Substitutions in a minibinder against a Bacillaceae putative intracellular protease/amidase

The target is a putative intracellular protease/amidase from Bacillaceae, or possibly one domain of it.

Target sequence: MGKKVLMVVTSSQTMGDHQTGLWLSEYGEPYSVFEKNGFEITVASPGGGNVPLDPNSYEDEAPDEWEKPVKLLENTENLAAQDPNDFDGVFLPGGHGTMVDFPNNSALQSIISDFAEKDKVIGAVCHGPAGFVNVTLSNGRKFADGRRMTAFTNEEEQKMNIMDKLPFKLESSLRNEGADFSQGEPFADYTVIDGNLVTGQNPQSSIATANQFADLLK

Starting binder sequence: MSELSEMQEAMLEMFKRMARMLKRAIRRLKARGGENTPTYKALDEAFRFVLRRKSALRMMMLIEQNQ

Folding the sequences together gives this model.
């Protein structure tokens, strides 16, 4: 029996006046892993339709297996139309666009809280954990409270010289909500597993995060 | 500074050429039904490694340009 995965990708092309979007490898690599595991994949975005790619994530020599999932980005499903009961796992690729349209998105909050309360598999990489910010469970606690996780770090934001353009500091927000946040070296492969939650720090962590997510889902 | 920038651009081009060569080799082996061979796995691993190194170099160059 094939597992069903919802991938939620950003619709936002900009963060303030900074051009951004979905980080291509954080979508392409997990998609490829999930397809190879025989999962059924639905790709949805807050706005539906076309998904912008961060220009800095473009890959001239992309793997051939990314052709199909990249084509899907031309007309993604609308996130608000998705029923969480249809899926066994949810995976959140990053890109700075997520900092704009993932926090306080009611459809995404509903999906994350539903999955957390049913102990379904949740994965996120880089800025994908922006979808965890301000998610409140039925018991009144924040989703992040007491969970071990990682995300694109304040140190990495500083090194990218993007800190002044952020609408909020992702690592700081997660820590303030009670996350047991940890990190590896900047831009190095680093993942954290806490039960059915898998997070990866950065684009370099995409394959490992996807493999660990898939292992939990199988 | 100009020499460093020229060296970094040359390295990016080298990684791009390596990626293209590995991708062609992978395609050839896949077309012959070789997807489940150790050789295919080794080529795929090398291809992904080269892409990651190229991405890391591009990010490093962006960081240095923004300093």
């Amino acid at each position: 029996m094939g597992k069903k995965v919802l991938m939620v990708v950003t619709s936002s092309q900009t963060m303030g006046d900074h051009q951004t979007g979905l980080w291509l490898s954080e979508y392409g690599e997990p998609y490829s892993v999930f397809e190879k595991n025989g999962f059924e994949i639905t790709v949805a975005s807050p706005g539906g339709g076309n998904v912008p790619l961060d220009p800095n994530s473009y890959e001239d020599e992309a793997p051939d297996e990314w052709e199909k999932p990249v084509k899907l980005l031309e007309n993604t499903e609308n996130l608000a139309a998705q029923d969480p009961n249809d899926f066994d796992g949810v995976f959140l690729p990053g890109g700075h666009g997520t900092m704009v349209d993932f926090p306080n998105n009611s459809a995404l909050q509903s999906i994350i809280s539903d999955f957390a309360e049913k102990d379904k598999v949740i994965g996120a990489v880089c800025h994908g954990p922006a979808g965890f910010v301000n998610v409140t469970l039925s018991n009144g606690r924040k989703f992040a409270d007491g969970r071990r996780m990682t995300a694109f770090t304040n140190e990495e934001e500083q090194k990218m010289n993007i800190m002044d353009k952020l609408p909020f500091k992702l690592e700081s927000s997660l820590r303030n909500e009670g996350a047991d946040f940890s990190q590896g070296e900047p831009f190095a492969d680093y993942t954290v597993i806490d039960g059915n939650l898998v997070t990866g720090q950065n684009p370099q962590s995409s394959i490992a995060t996807a493999n660990q997510f898939a292992d939990l889902l199988k | 500074m100009s020499e460093l920038s020229e060296m970094q651009e040359a390295m990016l081009e080298m990684f791009k050429r390596m990626a293209r060569m590995l991708k062609r080799a992978i395609r050839r082996l896949k077309a012959r039904g070789g997807e489940n061979t150790p050789t295919y796995k080794a080529l795929d691993e090398a291809f992904r490694f080269v892409l990651r190194r190229k991405s890391a170099l591009r990010m490093m160059m962006l960081i240095e340009q923004n300093q």

All structures and effects on binding described here are computed, not measured.

What happens with arginine in place of Lys16, in the binder's first helix, and histidine in place of Arg48, in its second?

Result: A predicted gain, and this design becomes the baseline for further changes. Arg16 keeps lysine's packing and salt bridge with target Asp60. His48 gives up salt bridges to target Glu29 and Glu65, but removes a positive charge near target Lys36. Relief of that repulsion may help, though neither substitution is tested alone.

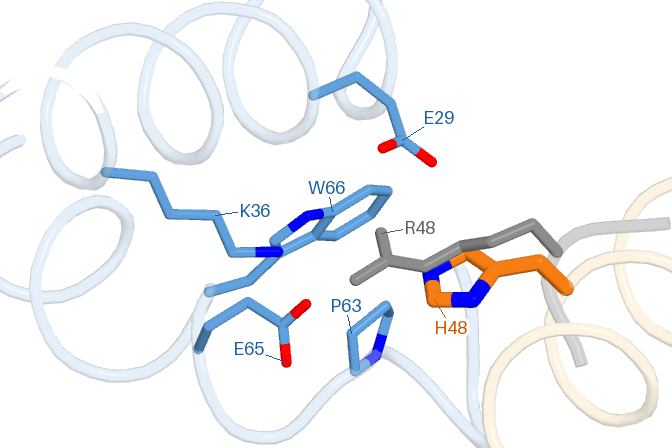
Histidine (orange) in place of binder Arg48 (gray), with target Glu29, Lys36 and Glu65 in blue. Only one of the repeated predictions is pictured each time, with dashes for its possible hydrogen bonds; the text goes by what most predictions agree on, which may be fewer bonds.

How does the binder fare with alanine in place of Arg27, in the first helix, and glutamine in place of Asn66, at the end of the second?

Result: It comes out behind in the prediction, so the baseline stays. Alanine cannot reproduce arginine's packing and salt bridge with target Asp64. Gln66 still rests against target Asn161, but a backbone hydrogen bond disappears. Either loss could matter.

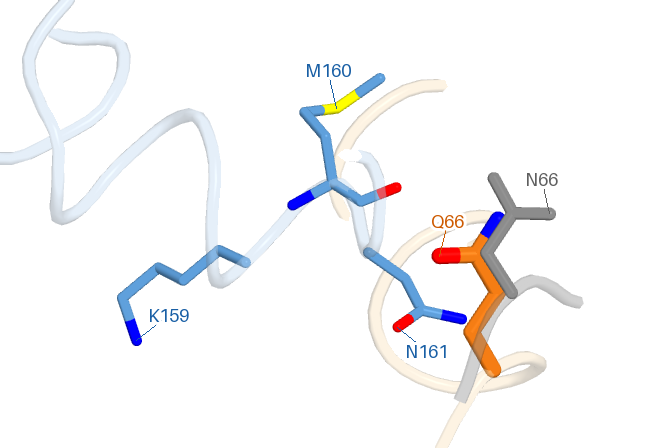
Glutamine in place of binder Asn66, with target Met160 and Asn161.

What follows from tyrosine in place of binder Arg16, together with isoleucine in place of Phe47 in the second helix?

Result: A large predicted loss, and neither is kept. Tyr16 lies against target Asp60 and Glu61 but has no charge for a salt bridge, while Ile47 loses phenylalanine's contact with target Pro63. The step gives up both charge pairing and nonpolar packing, and their costs cannot be separated.

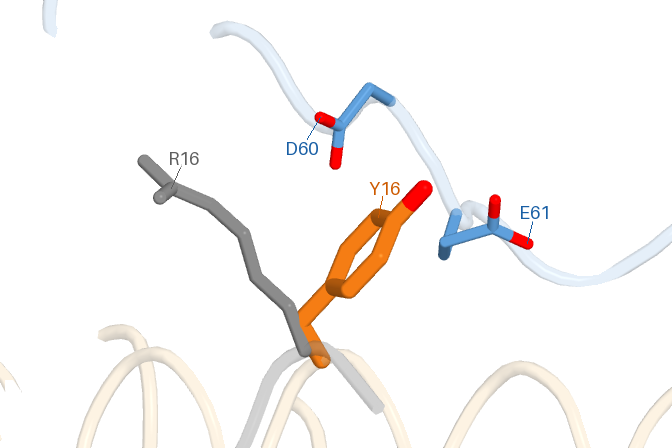
Tyrosine in place of binder Arg16, with target Asp60 and Glu61.

What if the binder's second helix carries asparagine in place of Lys54 and aspartate in place of Ile63?

Result: Predicted affinity is about level, and the baseline stands. Asn54 loses the salt bridges to target Glu59 and Asp60, and binder position 63 shifts from target Phe187 to Lys159. New contacts elsewhere, including a salt bridge from binder Lys23 to target Asp64, may compensate.

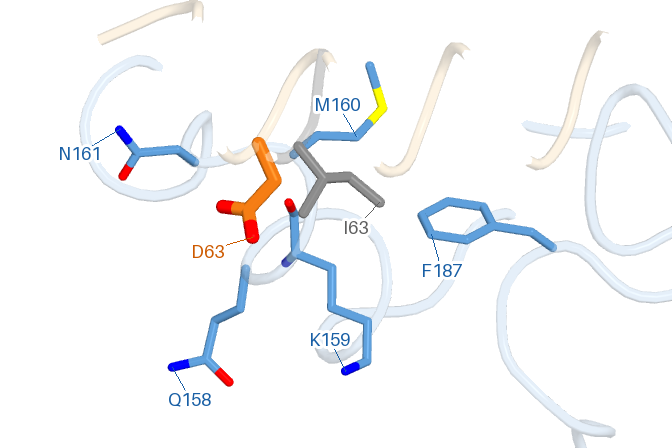
Aspartate in place of binder Ile63, with target Lys159 and Phe187.

What does isoleucine in place of Met59 do in the binder's second helix?

Result: The prediction hardly moves, so methionine stays. Its long, flexible side chain reaches target Trp23, Met160 and Phe187, whereas the shorter, branched isoleucine retains only Phe187. The extra reach seems to count for little.

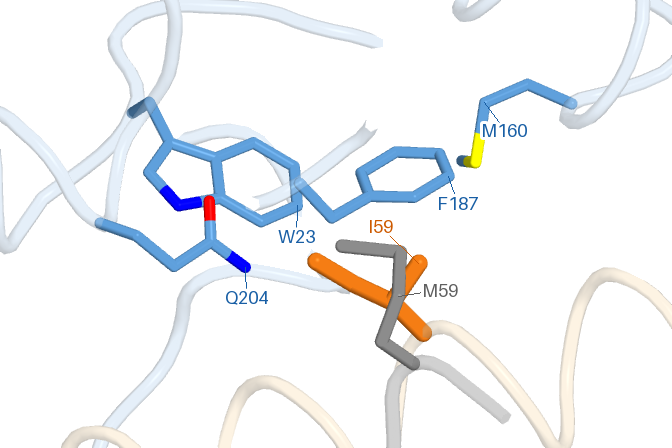
Isoleucine in place of binder Met59, with target Trp23, Met160 and Phe187.

What is the effect of tyrosine in place of Lys23 and histidine in place of Arg27, a turn apart on the binder's first helix?

Result: The pair is expected to reduce affinity greatly and is dropped. In the baseline, Lys23 pairs with target Glu61 and hydrogen-bonds to the backbone of target Ala62, while Arg27 pairs with target Asp64. The variant cannot be placed reliably on the target, so its contacts are unknown. Removing positive charge opposite this acidic stretch is a plausible cause.

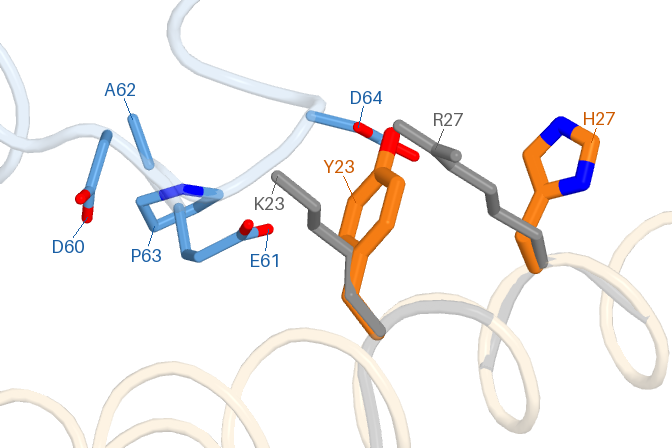
Tyrosine and histidine in place of binder Lys23 and Arg27, overlaid on the baseline's pose, with target Glu61, Ala62 and Asp64.

How does arginine in place of Leu51, midway along the binder's second helix, compare?

Result: It comes out ahead in the prediction and joins the baseline. Leucine touches target Glu59 and Pro63. Arginine keeps those contacts, extends to target Trp66 and forms salt bridges with target Glu29 and Glu59. Its length and charge probably both suit this mix of rings and acids, even though binder Lys54 loses its own bridge to Glu59.

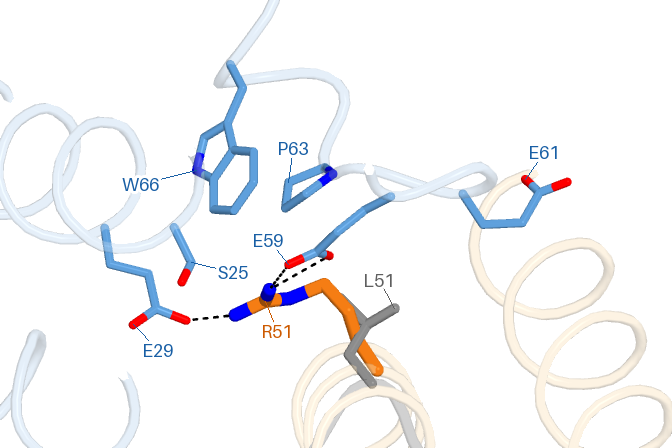
Arginine in place of binder Leu51, with target Glu29, Glu59, Pro63 and Trp66.

What about valine in place of Ala19, in the binder's first helix, with glutamate in place of Ile63?

Result: A predicted loss, leaving the baseline as it is. Val19 touches target Glu61 as alanine does, and Glu63 trades packing against target Phe187 for a salt bridge with target Lys159. Binder Arg16 and Met59 also lose some packing. The new charge pair apparently fails to cover the combined cost.

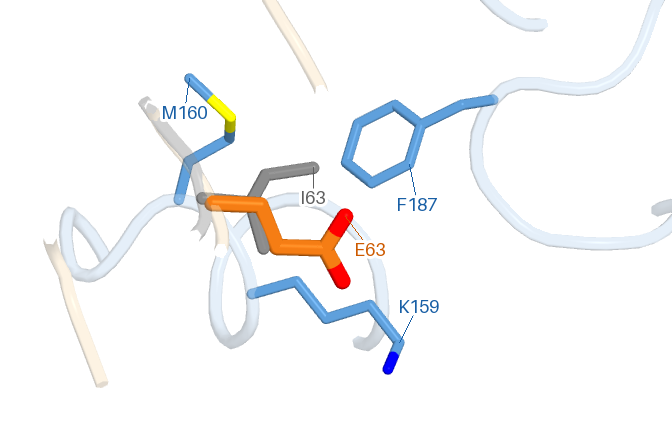
Glutamate in place of binder Ile63, with target Lys159 and Phe187.

With Arg51 now in the binder, what does isoleucine in place of Met59 do?

Result: Again there is no appreciable predicted change, and it is not adopted. Ile59 keeps target Trp23 and Phe187 but leaves target Met160, which binder Ile63 now touches. Either hydrophobic side chain appears adequate for this patch.

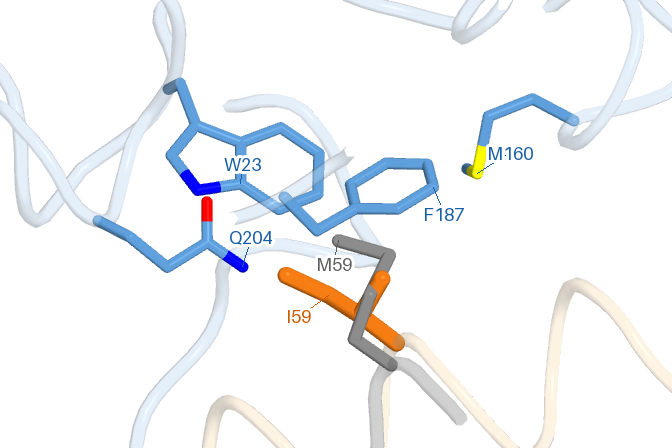
Isoleucine in place of binder Met59, with target Trp23, Met160 and Phe187.

What happens when the binder has glutamine in place of Arg51 and leucine in place of Asn66?

Result: The prediction is roughly a tie, and the baseline holds. Gln51 loses arginine's salt bridges and packs only against target Pro63. Leu66 meets target Met160 and makes a backbone hydrogen bond to target Asn161, while binder Lys54 regains its bridge to target Glu59. These gains may offset the losses.

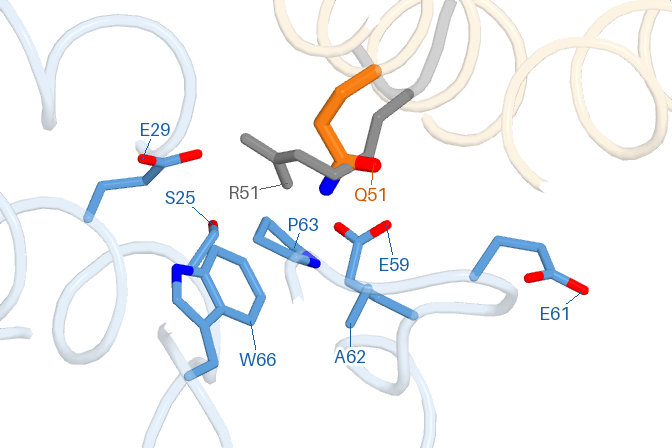
Glutamine in place of binder Arg51, with target Glu29, Glu59 and Pro63.

How does the binder respond to arginine in place of His48 and tyrosine in place of Arg51?

Result: It falls far behind in the prediction, and both are discarded. Arg48 restores a salt bridge to target Glu65, but also the like charge beside target Lys36. Tyr51 packs along target Glu61, Ala62, Pro63 and Trp66 without arginine's salt bridges, and binder Arg20 loses its bridge to Glu61. Poorer charge pairing may be responsible, but neither substitution can be singled out.

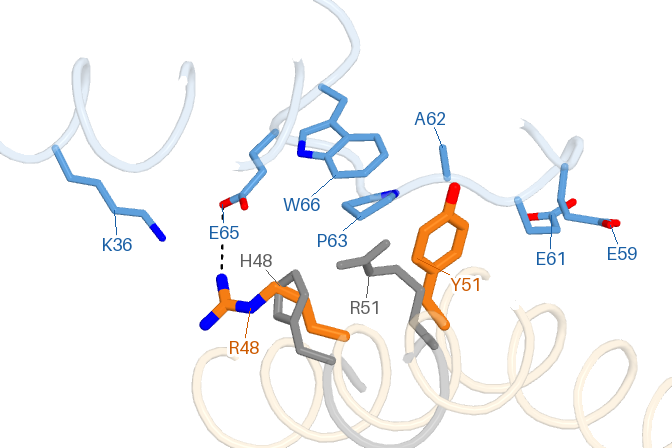
Arginine and tyrosine in place of binder His48 and Arg51, with target Lys36, Pro63, Glu65 and Trp66.

What comes of tyrosine in place of binder Lys23, combined with tryptophan in place of Ile63?

Result: This step is expected to reduce affinity sharply and is not carried forward. Tyr23 touches target Glu61 but lacks lysine's salt bridge to it and the hydrogen bond to target Ala62. Trp63 keeps target Phe187 and adds Lys159. Both steps with Tyr23 give large predicted losses, which suggests that the lysine matters, although neither isolates it.

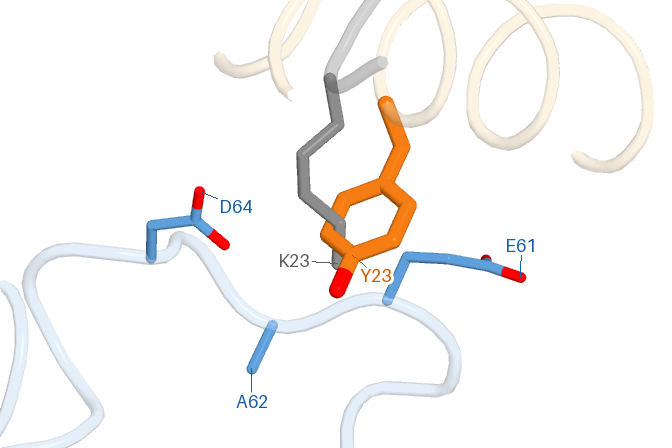
Tyrosine in place of binder Lys23, with target Glu61, Ala62 and Asp64.

What is the effect of aspartate in place of Glu35, in the loop between the binder's helices?

Result: Predicted binding is essentially unchanged, and Glu35 remains. Neither side chain makes lasting contact with the target and the charge is the same, so the interface probably feels little difference.

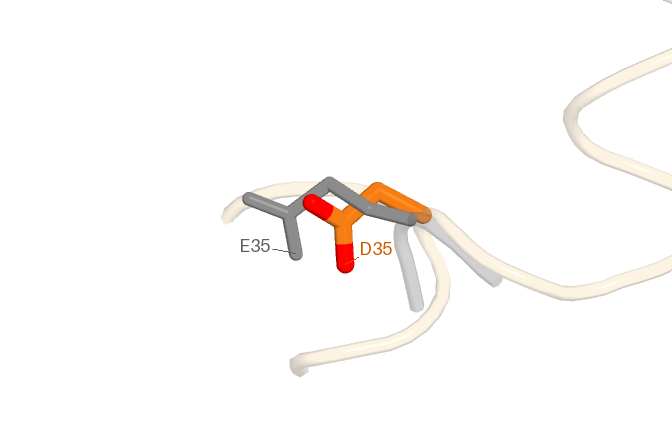
Aspartate in place of binder Glu35, with no target residue near enough to show.

How does the binder do with glutamine in place of Arg51 and aspartate in place of Asn66?

Result: A predicted loss, so the baseline is retained. Gln51 gives up the salt bridges and only grazes the target from Glu59 to Pro63, while Asp66 makes scant contact with target Met160 and Asn161. The earlier Gln51 variant differs only in having Leu66 and holds level, so in this setting leucine seems to suit Met160 better than a short, charged side chain does.

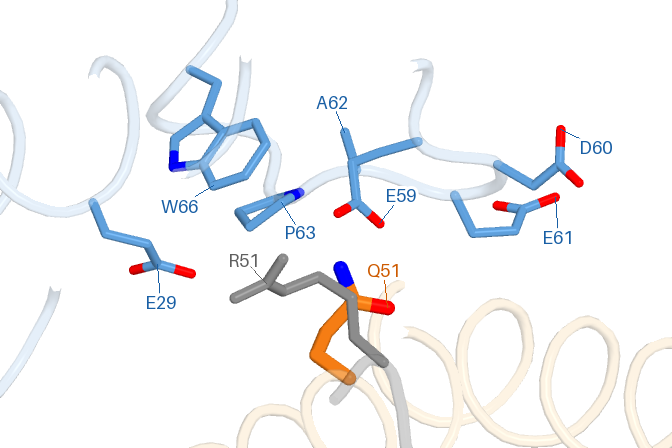
Glutamine in place of binder Arg51, with target Glu59, Pro63 and Trp66.

What if the binder's second helix has phenylalanine in place of Arg51 and isoleucine in place of Leu62?

Result: The pair is expected to enhance affinity and becomes part of the baseline. Phe51 forms no salt bridges but lies across target Glu59, Glu61, Ala62, Pro63 and Trp66. Binder Lys54 takes over the pairing with Glu59 and hydrogen-bonds to the backbone of target Asp60. Ile62 touches target Asn56, as leucine does. Broad ring packing beside a charged neighbour may explain the gain, though Ile62 could contribute. The similar Tyr51 fares very differently, but it carries a hydroxyl and comes with Arg48.

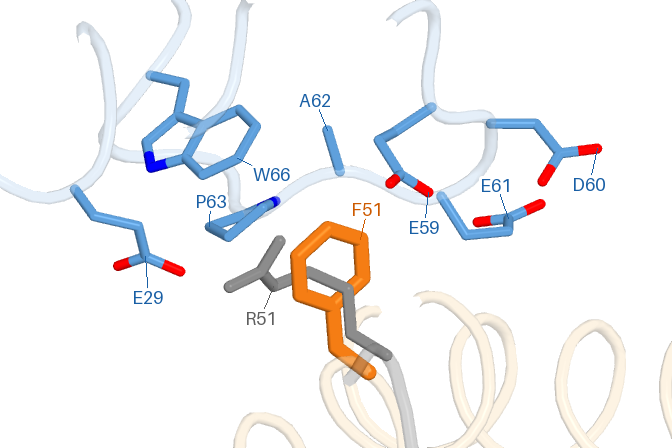
Phenylalanine in place of binder Arg51, with target Glu59, Glu61, Ala62, Pro63 and Trp66.

What does isoleucine in place of binder Lys54 do?

Result: It comes out behind in the prediction, and lysine stays. Isoleucine touches target Glu59 but cannot form the salt bridges to Glu59 and Asp60 or the hydrogen bond to that loop's backbone. Binder Arg16 also moves from Asp60 to Glu59. Since Asn54 is tolerated earlier alongside Asp63, the cost of losing lysine probably depends on its replacement and surroundings.

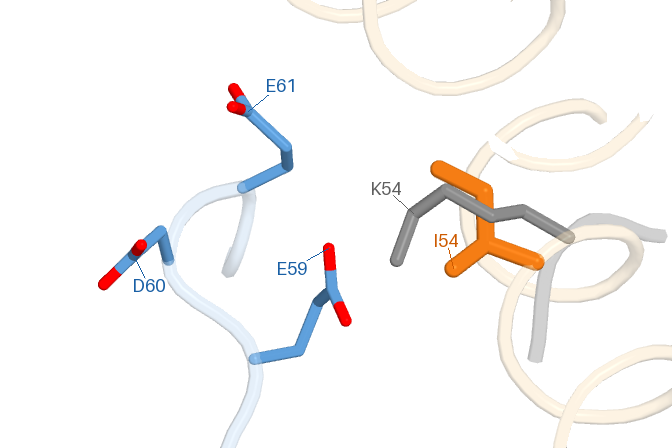
Isoleucine in place of binder Lys54, with target Glu59 and Asp60.

What follows from glutamate in place of Ser55 and lysine in place of Arg58, both in the binder's second helix?

Result: A predicted loss, and neither is kept. Lys58 reproduces arginine's salt bridge to target Glu59 and its hydrogen bonds to the backbone of target Asn56 and Tyr58. Glu55 replaces serine's hydrogen bond to Glu59 with a negative charge near target Glu29 and Glu59, making repulsion the likelier cause.

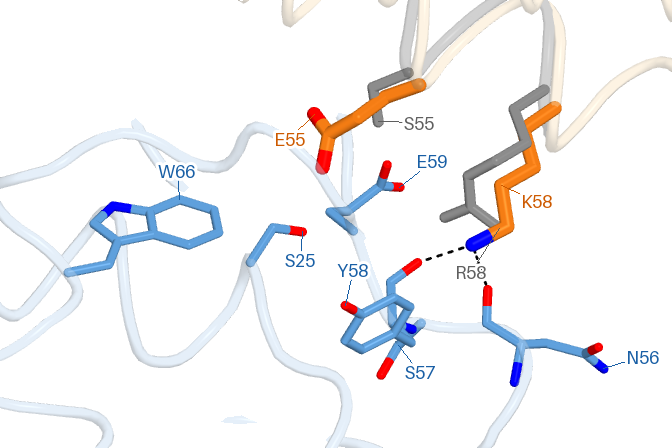
Glutamate and lysine in place of binder Ser55 and Arg58, with target Asn56, Tyr58 and Glu59.

How does the binder fare with isoleucine in place of both Lys54 and Met59?

Result: The combination is expected to reduce affinity, so the baseline stands. Ile54 again loses the polar links to target Glu59 and Asp60, while binder position 59 shifts from target Trp23 to Phe187. Alone, Ile54 gives a predicted loss and Ile59 is neutral on earlier baselines, which points to position 54.

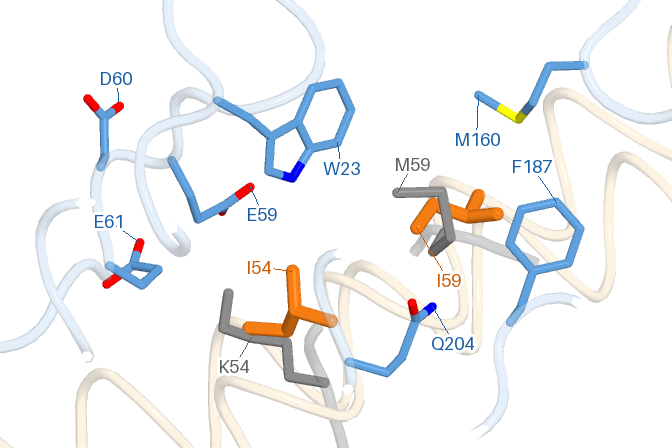
Isoleucine in place of binder Lys54 and Met59, with target Trp23, Glu59, Asp60 and Phe187.

The best design overall carries Arg16, His48, Phe51 and Ile62. It comes out far ahead of the start in the prediction, with a confidently modelled interface.

Final binder sequence: MSELSEMQEAMLEMFRRMARMLKRAIRRLKARGGENTPTYKALDEAFHFVFRRKSALRMMMIIEQNQ

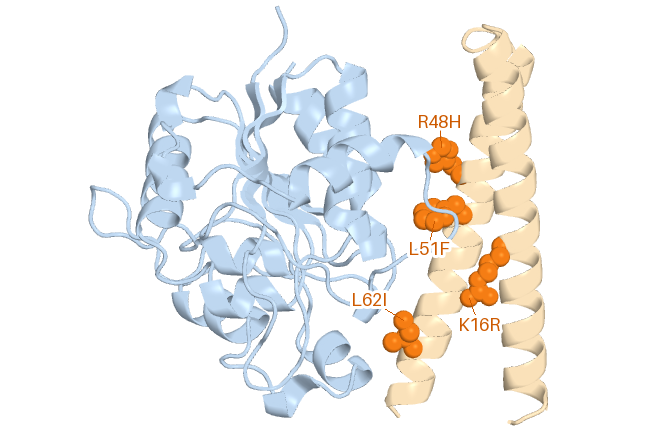
The final complex, with the target pale blue, the binder pale orange and side chains that differ from the start as orange spheres.

The predictions favor a binder that meets the target's acidic stretch, Glu59 to Asp64, with positive side chains. Arg16, Arg20, Lys23 and Arg27 supply these from the first helix, and Lys54 and Arg58 from the second, although Arg20 is never varied. Between them, binder Phe47 and a large side chain at 51 cover target Pro63. Arginine at 51 improves on leucine, and phenylalanine, tested with Ile62, does better still. Histidine is the preferred residue at binder position 48, on the evidence of paired substitutions, and a small hydrogen-bonding residue fits at 55. Hydrophobic residues at binder positions 59 and 63 meet target Trp23 and Phe187, with some latitude in the choice.

The predictions disfavor designs that strip the positive charge from binder positions 16, 23 or 27, put isoleucine at 54, or bring an acid to 55 or 66. They also caution against judging a substitution by a new salt bridge alone, since the packing and charge pairs lost around it may matter more.